Biochemist: The target is osmotically inducible protein C, with this sequence: MKATIDWTGNASFKATSGSGHSVQLDGPPDHGGQNLGPRPMEMLLMGLGGCSAFDVMSILKKSRQDVTTCHAELEAERADAVPAVFTRIHLHFVVTGKNLKENLVKRAVSLSAEKYCSASIMLEKAGVEISHTYEVHEAE

The starting minibinder is: QSARERREDDIFIILLDKHAPLALRAEEIRRQARARGLGERDKDAMRRIRALEKKMSVYERMMAAILNLQ

Modelled complex:
Amino acid sequence: MKATIDWTGNASFKATSGSGHSVQLDGPPDHGGQNLGPRPMEMLLMGLGGCSAFDVMSILKKSRQDVTTCHAELEAERADAVPAVFTRIHLHFVVTGKNLKENLVKRAVSLSAEKYCSASIMLEKAGVEISHTYEVHEAE
Amino acid sequence: QSARERREDDIFIILLDKHAPLALRAEEIRRQARARGLGERDKDAMRRIRALEKKMSVYERMMAAILNLQ
Repeated sequence: MKATIDWTGNASFKATSGSGHSVQLDGPPDHGGQNLGPRPMEMLLMGLGGCSAFDVMSILKKSRQDVTTCHAELEAERADAVPAVFTRIHLHFVVTGKNLKENLVKRAVSLSAEKYCSASIMLEKAGVEISHTYEVHEAE
Repeated sequence: QSARERREDDIFIILLDKHAPLALRAEEIRRQARARGLGERDKDAMRRIRALEKKMSVYERMMAAILNLQ
């Protein structure tokens, strides 16, 4: 897996994946940025959310669950220190579908966060406290 | 859905069905140990949980192999 990062002026960077997709990174105005893109640490948080949601959806599809939407909300705490590492991250999944079995959604979230999500496992091994919750809704 | 995909789904569901009661039992043991004020210091409870988790890991690895075939 490869990526390139190119400084584009001030606190702005162009991040390009080995798969050929780019994201602009930027800083906040009070730290020399223009808020034109996510912060580097937000990219890690977004990567965790994306990694976990991929696993949740894969498990639910293999379990024949008729999912219409899958939404993940992440909240993180950072150390009051330099470097301000992540100390706690909470993932909240909101899954909507037809005739969903709640226990299967619970299991998908638990298996993803605790066993399968590479980002979650890596962060937990680094000392980040990771927690998860879920909601299940019936689709109209 | 292809015949191969249906077979993978059938196998995955069986593995999840075998995994689920072990997970529930481990959660129950952990909850009971916490209720007794010991938590992870309850050595007998933790031994039982580790034995369950060892069995669960077999199913987890088999399920992981199916998920990678998407």

Every structure and outcome here comes from computational prediction, not from an assay.

What does L16Y do to the binder?

Structural biologist: L16 only grazes target S63, L104, R107 and L111. Tyrosine there is expected to hurt. It packs against all of these plus I59, and hydrogen bonds to the target backbone at L104 and A108. The added contacts don't explain the loss, though the larger, more polar ring may fit awkwardly.

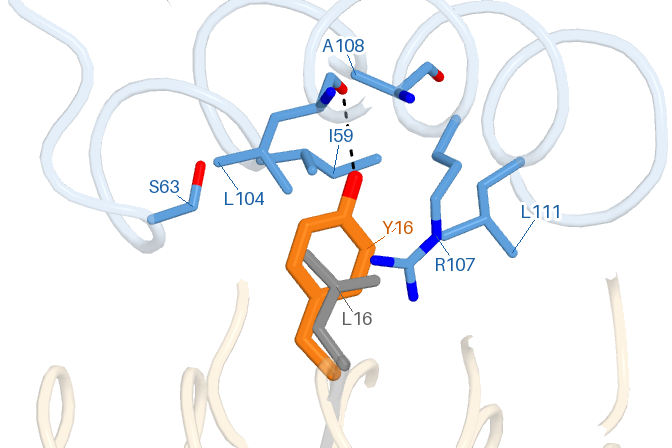
L16Y, with the old side chain gray, the new one orange, and target I59, S63, L104, R107, A108 and L111 blue. Here and below, any dashes link polar atoms that lie close in one sampled model; the text goes by what most predictions agree on, which may be fewer bonds.

Biochemist: What about I13D/E60K?

Structural biologist: I13 rests against target S63 and R64, while E60 lies against K115 and has a backbone hydrogen bond with Y116. The mutant is a large predicted loss, with no reliable placement on the target. Charging a hydrophobic contact could be costly, as could putting lysine beside target K115, but the effects can't be separated.

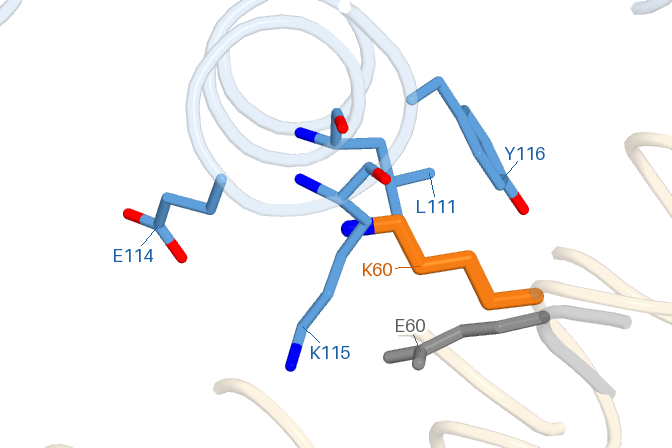
E60K, laid onto the earlier design's pose, near target L111, E114, K115 and Y116.

Biochemist: And the charge reversal K43E?

Structural biologist: K43, in the binder's second helix, makes no consistent target contact. The prediction is essentially unchanged. Glutamate finds no partner either, which probably explains why the charge matters so little.

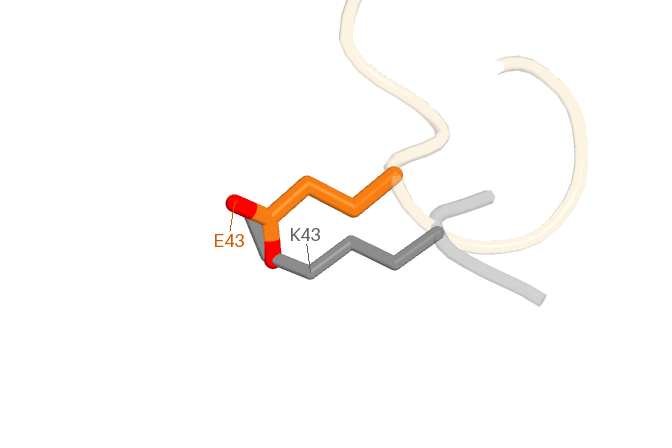
K43E, with no target residue close enough to draw.

Biochemist: How does L16D fare?

Structural biologist: It replaces the leucine that lightly touches target S63, L104, R107 and L111, and it comes out far behind in the prediction. No dependable bound arrangement emerges. A carboxylate is probably poorly suited to sitting beside the target's leucines. Taken with tyrosine, this suggests a preference for a medium-sized, nonpolar side chain.

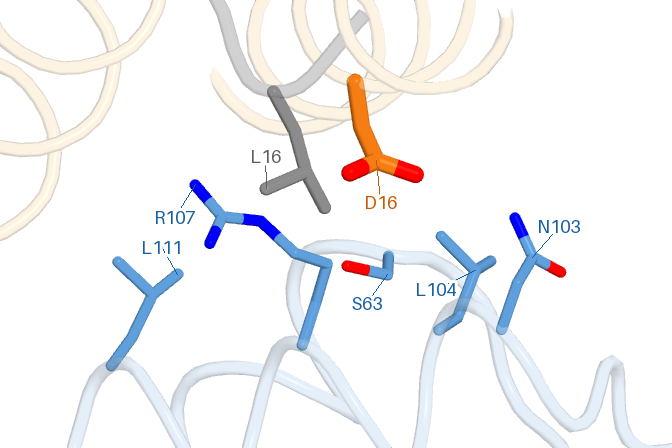
L16D near target S63, N103, L104, R107 and L111.

Biochemist: What happens with D9E?

Structural biologist: D9, in the binder's first helix, packs against target K62 and forms a salt bridge with it. The modelled interaction gets stronger, making this mutant the current lead. Glutamate still touches K62, but now lies against target R64 and moves its salt bridge there. The extra methylene probably supplies the reach to engage both.

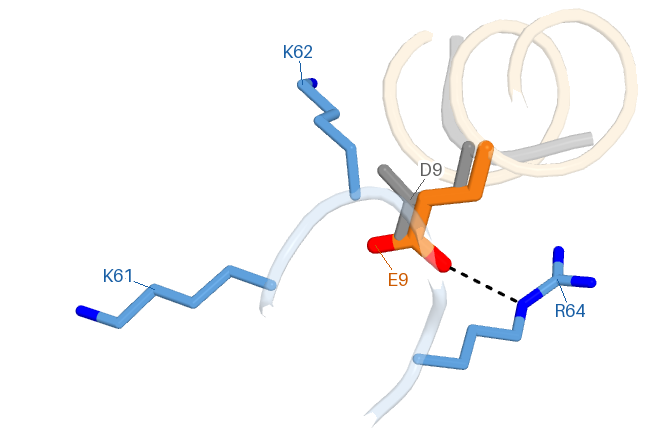
D9E beside target K61, K62 and R64.

Biochemist: With E9 in place, what does R36K do?

Structural biologist: R36 is in the first helix too, but has no stable contact with the target. The mutant comes out level in the prediction and is not kept. Lysine preserves the charge and likewise stays out of the interface.

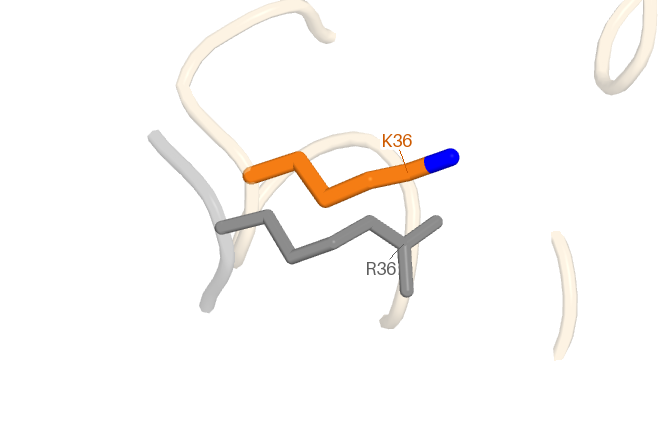
R36K, with no target residue within drawing distance.

Biochemist: And E8Q?

Structural biologist: E8 forms a salt bridge with target K62. The change makes no appreciable predicted difference, so E8 stays. Glutamine only brushes K62, and binder L69 loses contact with target F54. That salt bridge seems dispensable, as exposed ion pairs often are when water competes for them.

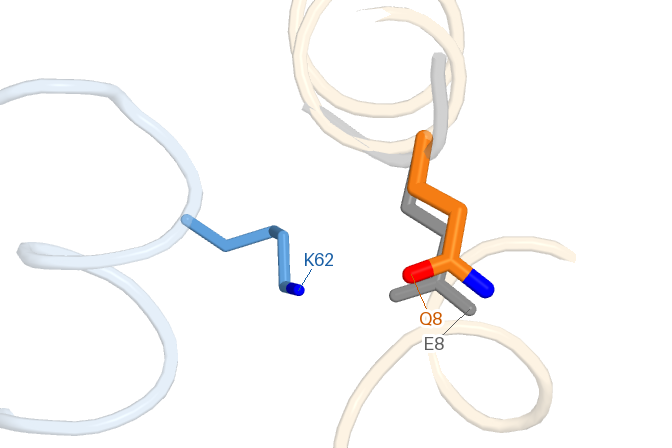
E8Q next to target K62.

Biochemist: How about A20E/I66M?

Structural biologist: A20 just reaches target R107, and I66, in the second helix, sits against target K62. The pair is a predicted gain and joins D9E in the current lead. E20 forms a salt bridge with R107, while M66 keeps the K62 packing and adds a backbone hydrogen bond.

Elsewhere, binder E27 also pairs with R107, F12 meets target S63, and H19 meets target L111, while binder L16 loses its R107 contacts and L69 leaves target F54. An acid facing arginine is a plausible benefit, but neither change is tested alone.

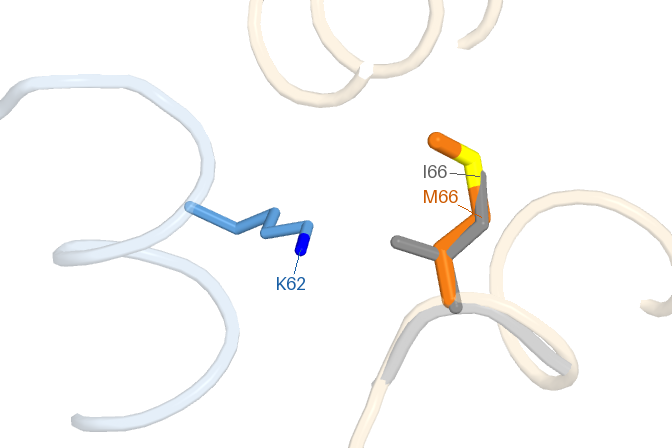
I66M beside target K62.

Biochemist: What comes of D10T/E53D?

Structural biologist: D10 makes a salt bridge with target R64, and E53, in the second helix, has no regular partner on the target. The modelled interaction holds steady, and neither change is carried forward. Threonine hydrogen bonds to R64, perhaps standing in for the ion pair, while D53 remains unengaged.

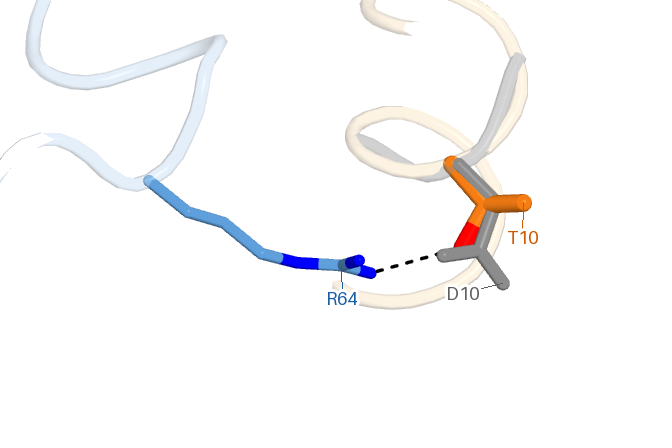
D10T next to target R64.

Biochemist: What does E20D do?

Structural biologist: E20 has that salt bridge with target R107. Shortening it is expected to hurt, so glutamate stays. Aspartate still makes the bridge, so the contacts alone don't account for the result. The longer side chain may allow a more comfortable geometry.

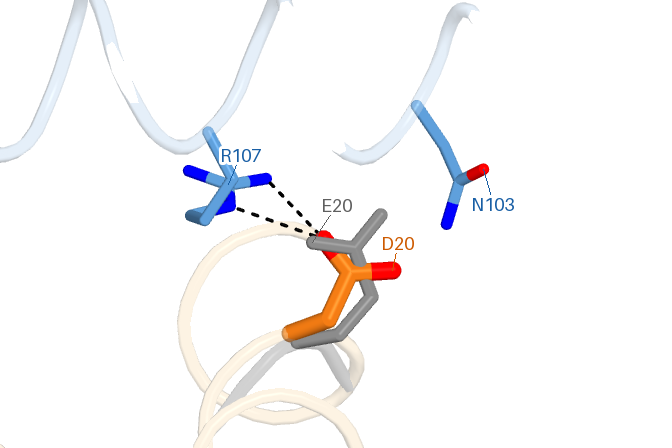
E20D near target N103 and R107.

Biochemist: And E8W/Q70M?

Structural biologist: E8 pairs with target K62, and Q70, at the binder's tip, rests on target F54. This mutant comes out behind in the prediction. Tryptophan makes no lasting contact, while methionine keeps F54 and adds a backbone hydrogen bond to target D55. Binder N68 gains one to target S58, and E20 trades its R107 salt bridge for contacts with target N103.

Since E8Q is tolerated, losing the K62 bridge seems an incomplete explanation. The shift at E20 may contribute, but neither change can be singled out.

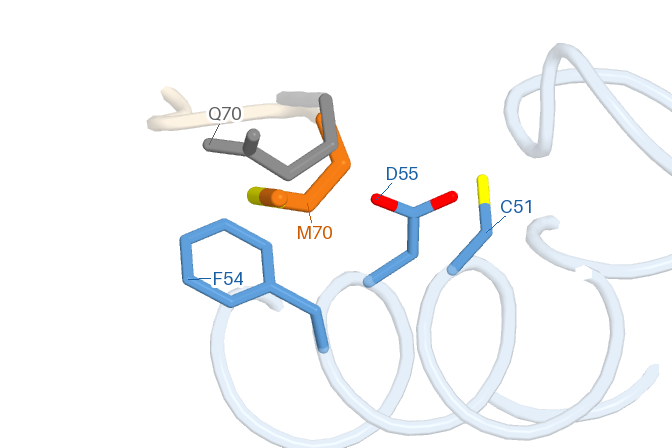
Q70M near target C51, F54 and D55.

Biochemist: How does H19Y compare?

Structural biologist: H19, in the first helix, lies against target L111. Tyrosine is expected to help, and this mutant becomes the current lead. Its ring contacts both L111 and R107, probably because a larger aromatic surface can span the leucine and the arginine's long side chain. Binder L16 also settles against target L104, and E60 gains a salt bridge with target K115 while losing contact with L111.

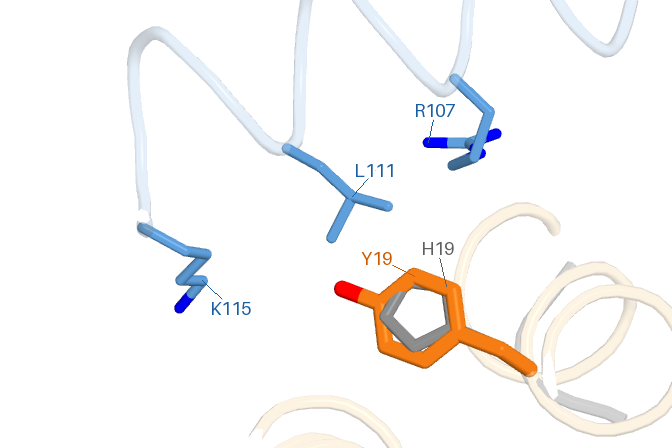
H19Y beside target R107, L111 and K115.

Biochemist: What about L67P?

Structural biologist: L67, just past the binder's second helix, nestles among target S58, I59, K62 and Y116. The modelled interaction gets weaker, so leucine stays. Proline offers only a backbone hydrogen bond to K62. Binder E8, A23 and L69 also lose their contacts with target K62, R107 and D55, respectively. Proline probably can't fill leucine's space, and its constrained backbone may redirect the tail.

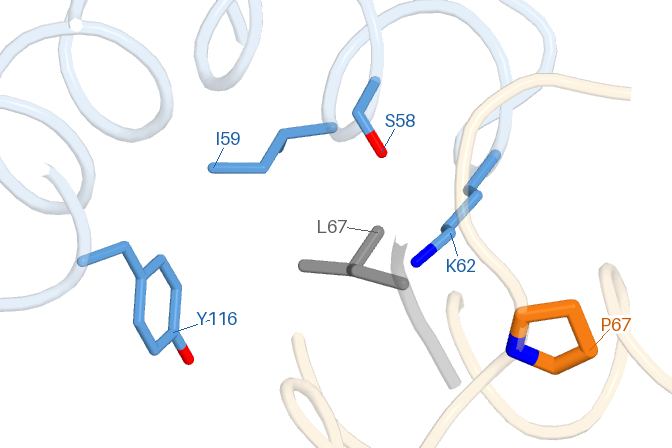
L67P among target S58, I59, K62 and Y116.

Biochemist: What happens with F12E/A64F?

Structural biologist: F12 covers target I59, K62 and S63, and binder A64 sits against target Y116. The predicted loss is large, and the binder's position becomes uncertain. Glutamate may spoil a hydrophobic contact, or phenylalanine may crowd Y116. This pair can't tell us which matters more.

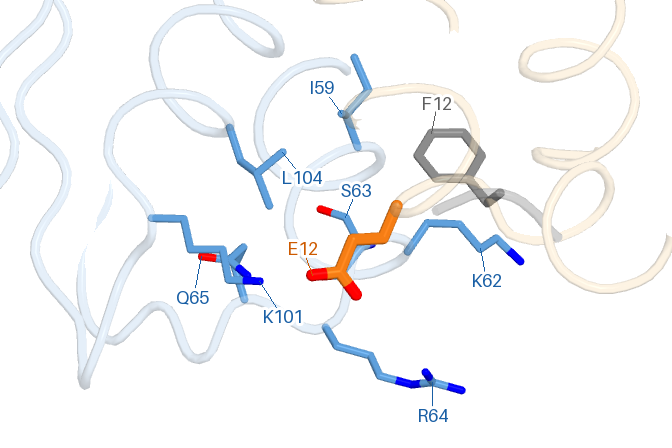
F12E, laid onto the earlier design's pose, near target I59, K62, S63, R64 and L104.

Biochemist: And D10E?

Structural biologist: D10 is paired with target R64. The prediction barely moves, so the current lead stands. Glutamate makes the same salt bridge, suggesting that extra reach adds little here.

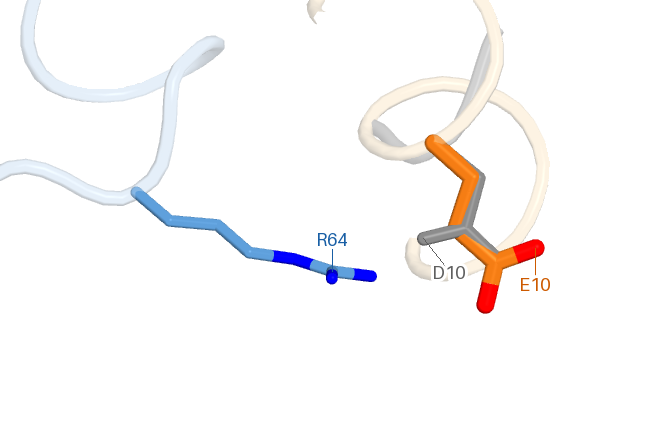
D10E beside target R64.

Biochemist: What does A64R do?

Structural biologist: Binder A64, in the second helix, touches target Y116. Arginine comes out about even in the prediction and is not adopted. It too packs against Y116, with no new partner, so the position apparently has room for a long, flexible side chain.

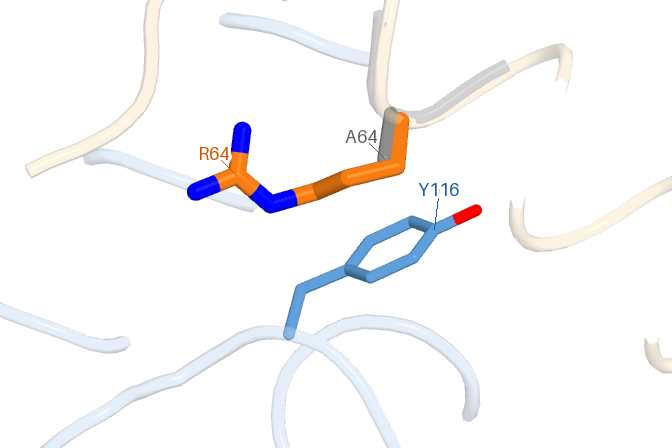
A64R next to target Y116.

Biochemist: Which design ranks highest overall?

Structural biologist: The one carrying D9E/H19Y/A20E/I66M, which comes out far ahead of the start in the prediction and has a confidently modelled interface. Its sequence is: QSARERREEDIFIILLDKYEPLALRAEEIRRQARARGLGERDKDAMRRIRALEKKMSVYERMMAAMLNLQ

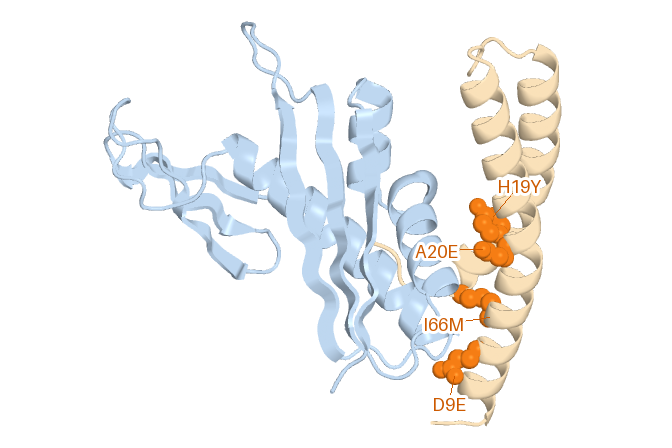
The whole final complex, with the target pale blue, the binder pale orange, and the side chains changed by D9E/H19Y/A20E/I66M as orange spheres.

Biochemist: So what does this target want from a binder?

Structural biologist: The predictions favor hydrophobic packing bordered by acids that meet the target's lysines and arginines. Binder F12, I13 and L67 supply nonpolar surface along the target stretch from S58 to R64, with L67 also reaching Y116. Leucine is preferred at binder position 16, against target L104, and tyrosine at 19, across target R107 and L111.

Among the acids, length can matter. Glutamate is favored over aspartate at binder position 9, facing target R64, and at 20, facing target R107. Binder E27 pairs with target K106 and R107, and E60 with K115, though neither is tested alone. M66 belongs to a favored pair, but its own contribution is unknown. Binder positions 10, 36, 43 and 53 tolerate the changes tried, as do 8 with glutamine and 64 with arginine.

The predictions argue against aspartate or tyrosine at binder position 16 and proline at 67. Less certainly, because the evidence comes from paired changes, they also discourage acids at 12 or 13, lysine at 60, phenylalanine at 64, and tryptophan at 8 together with methionine at 70.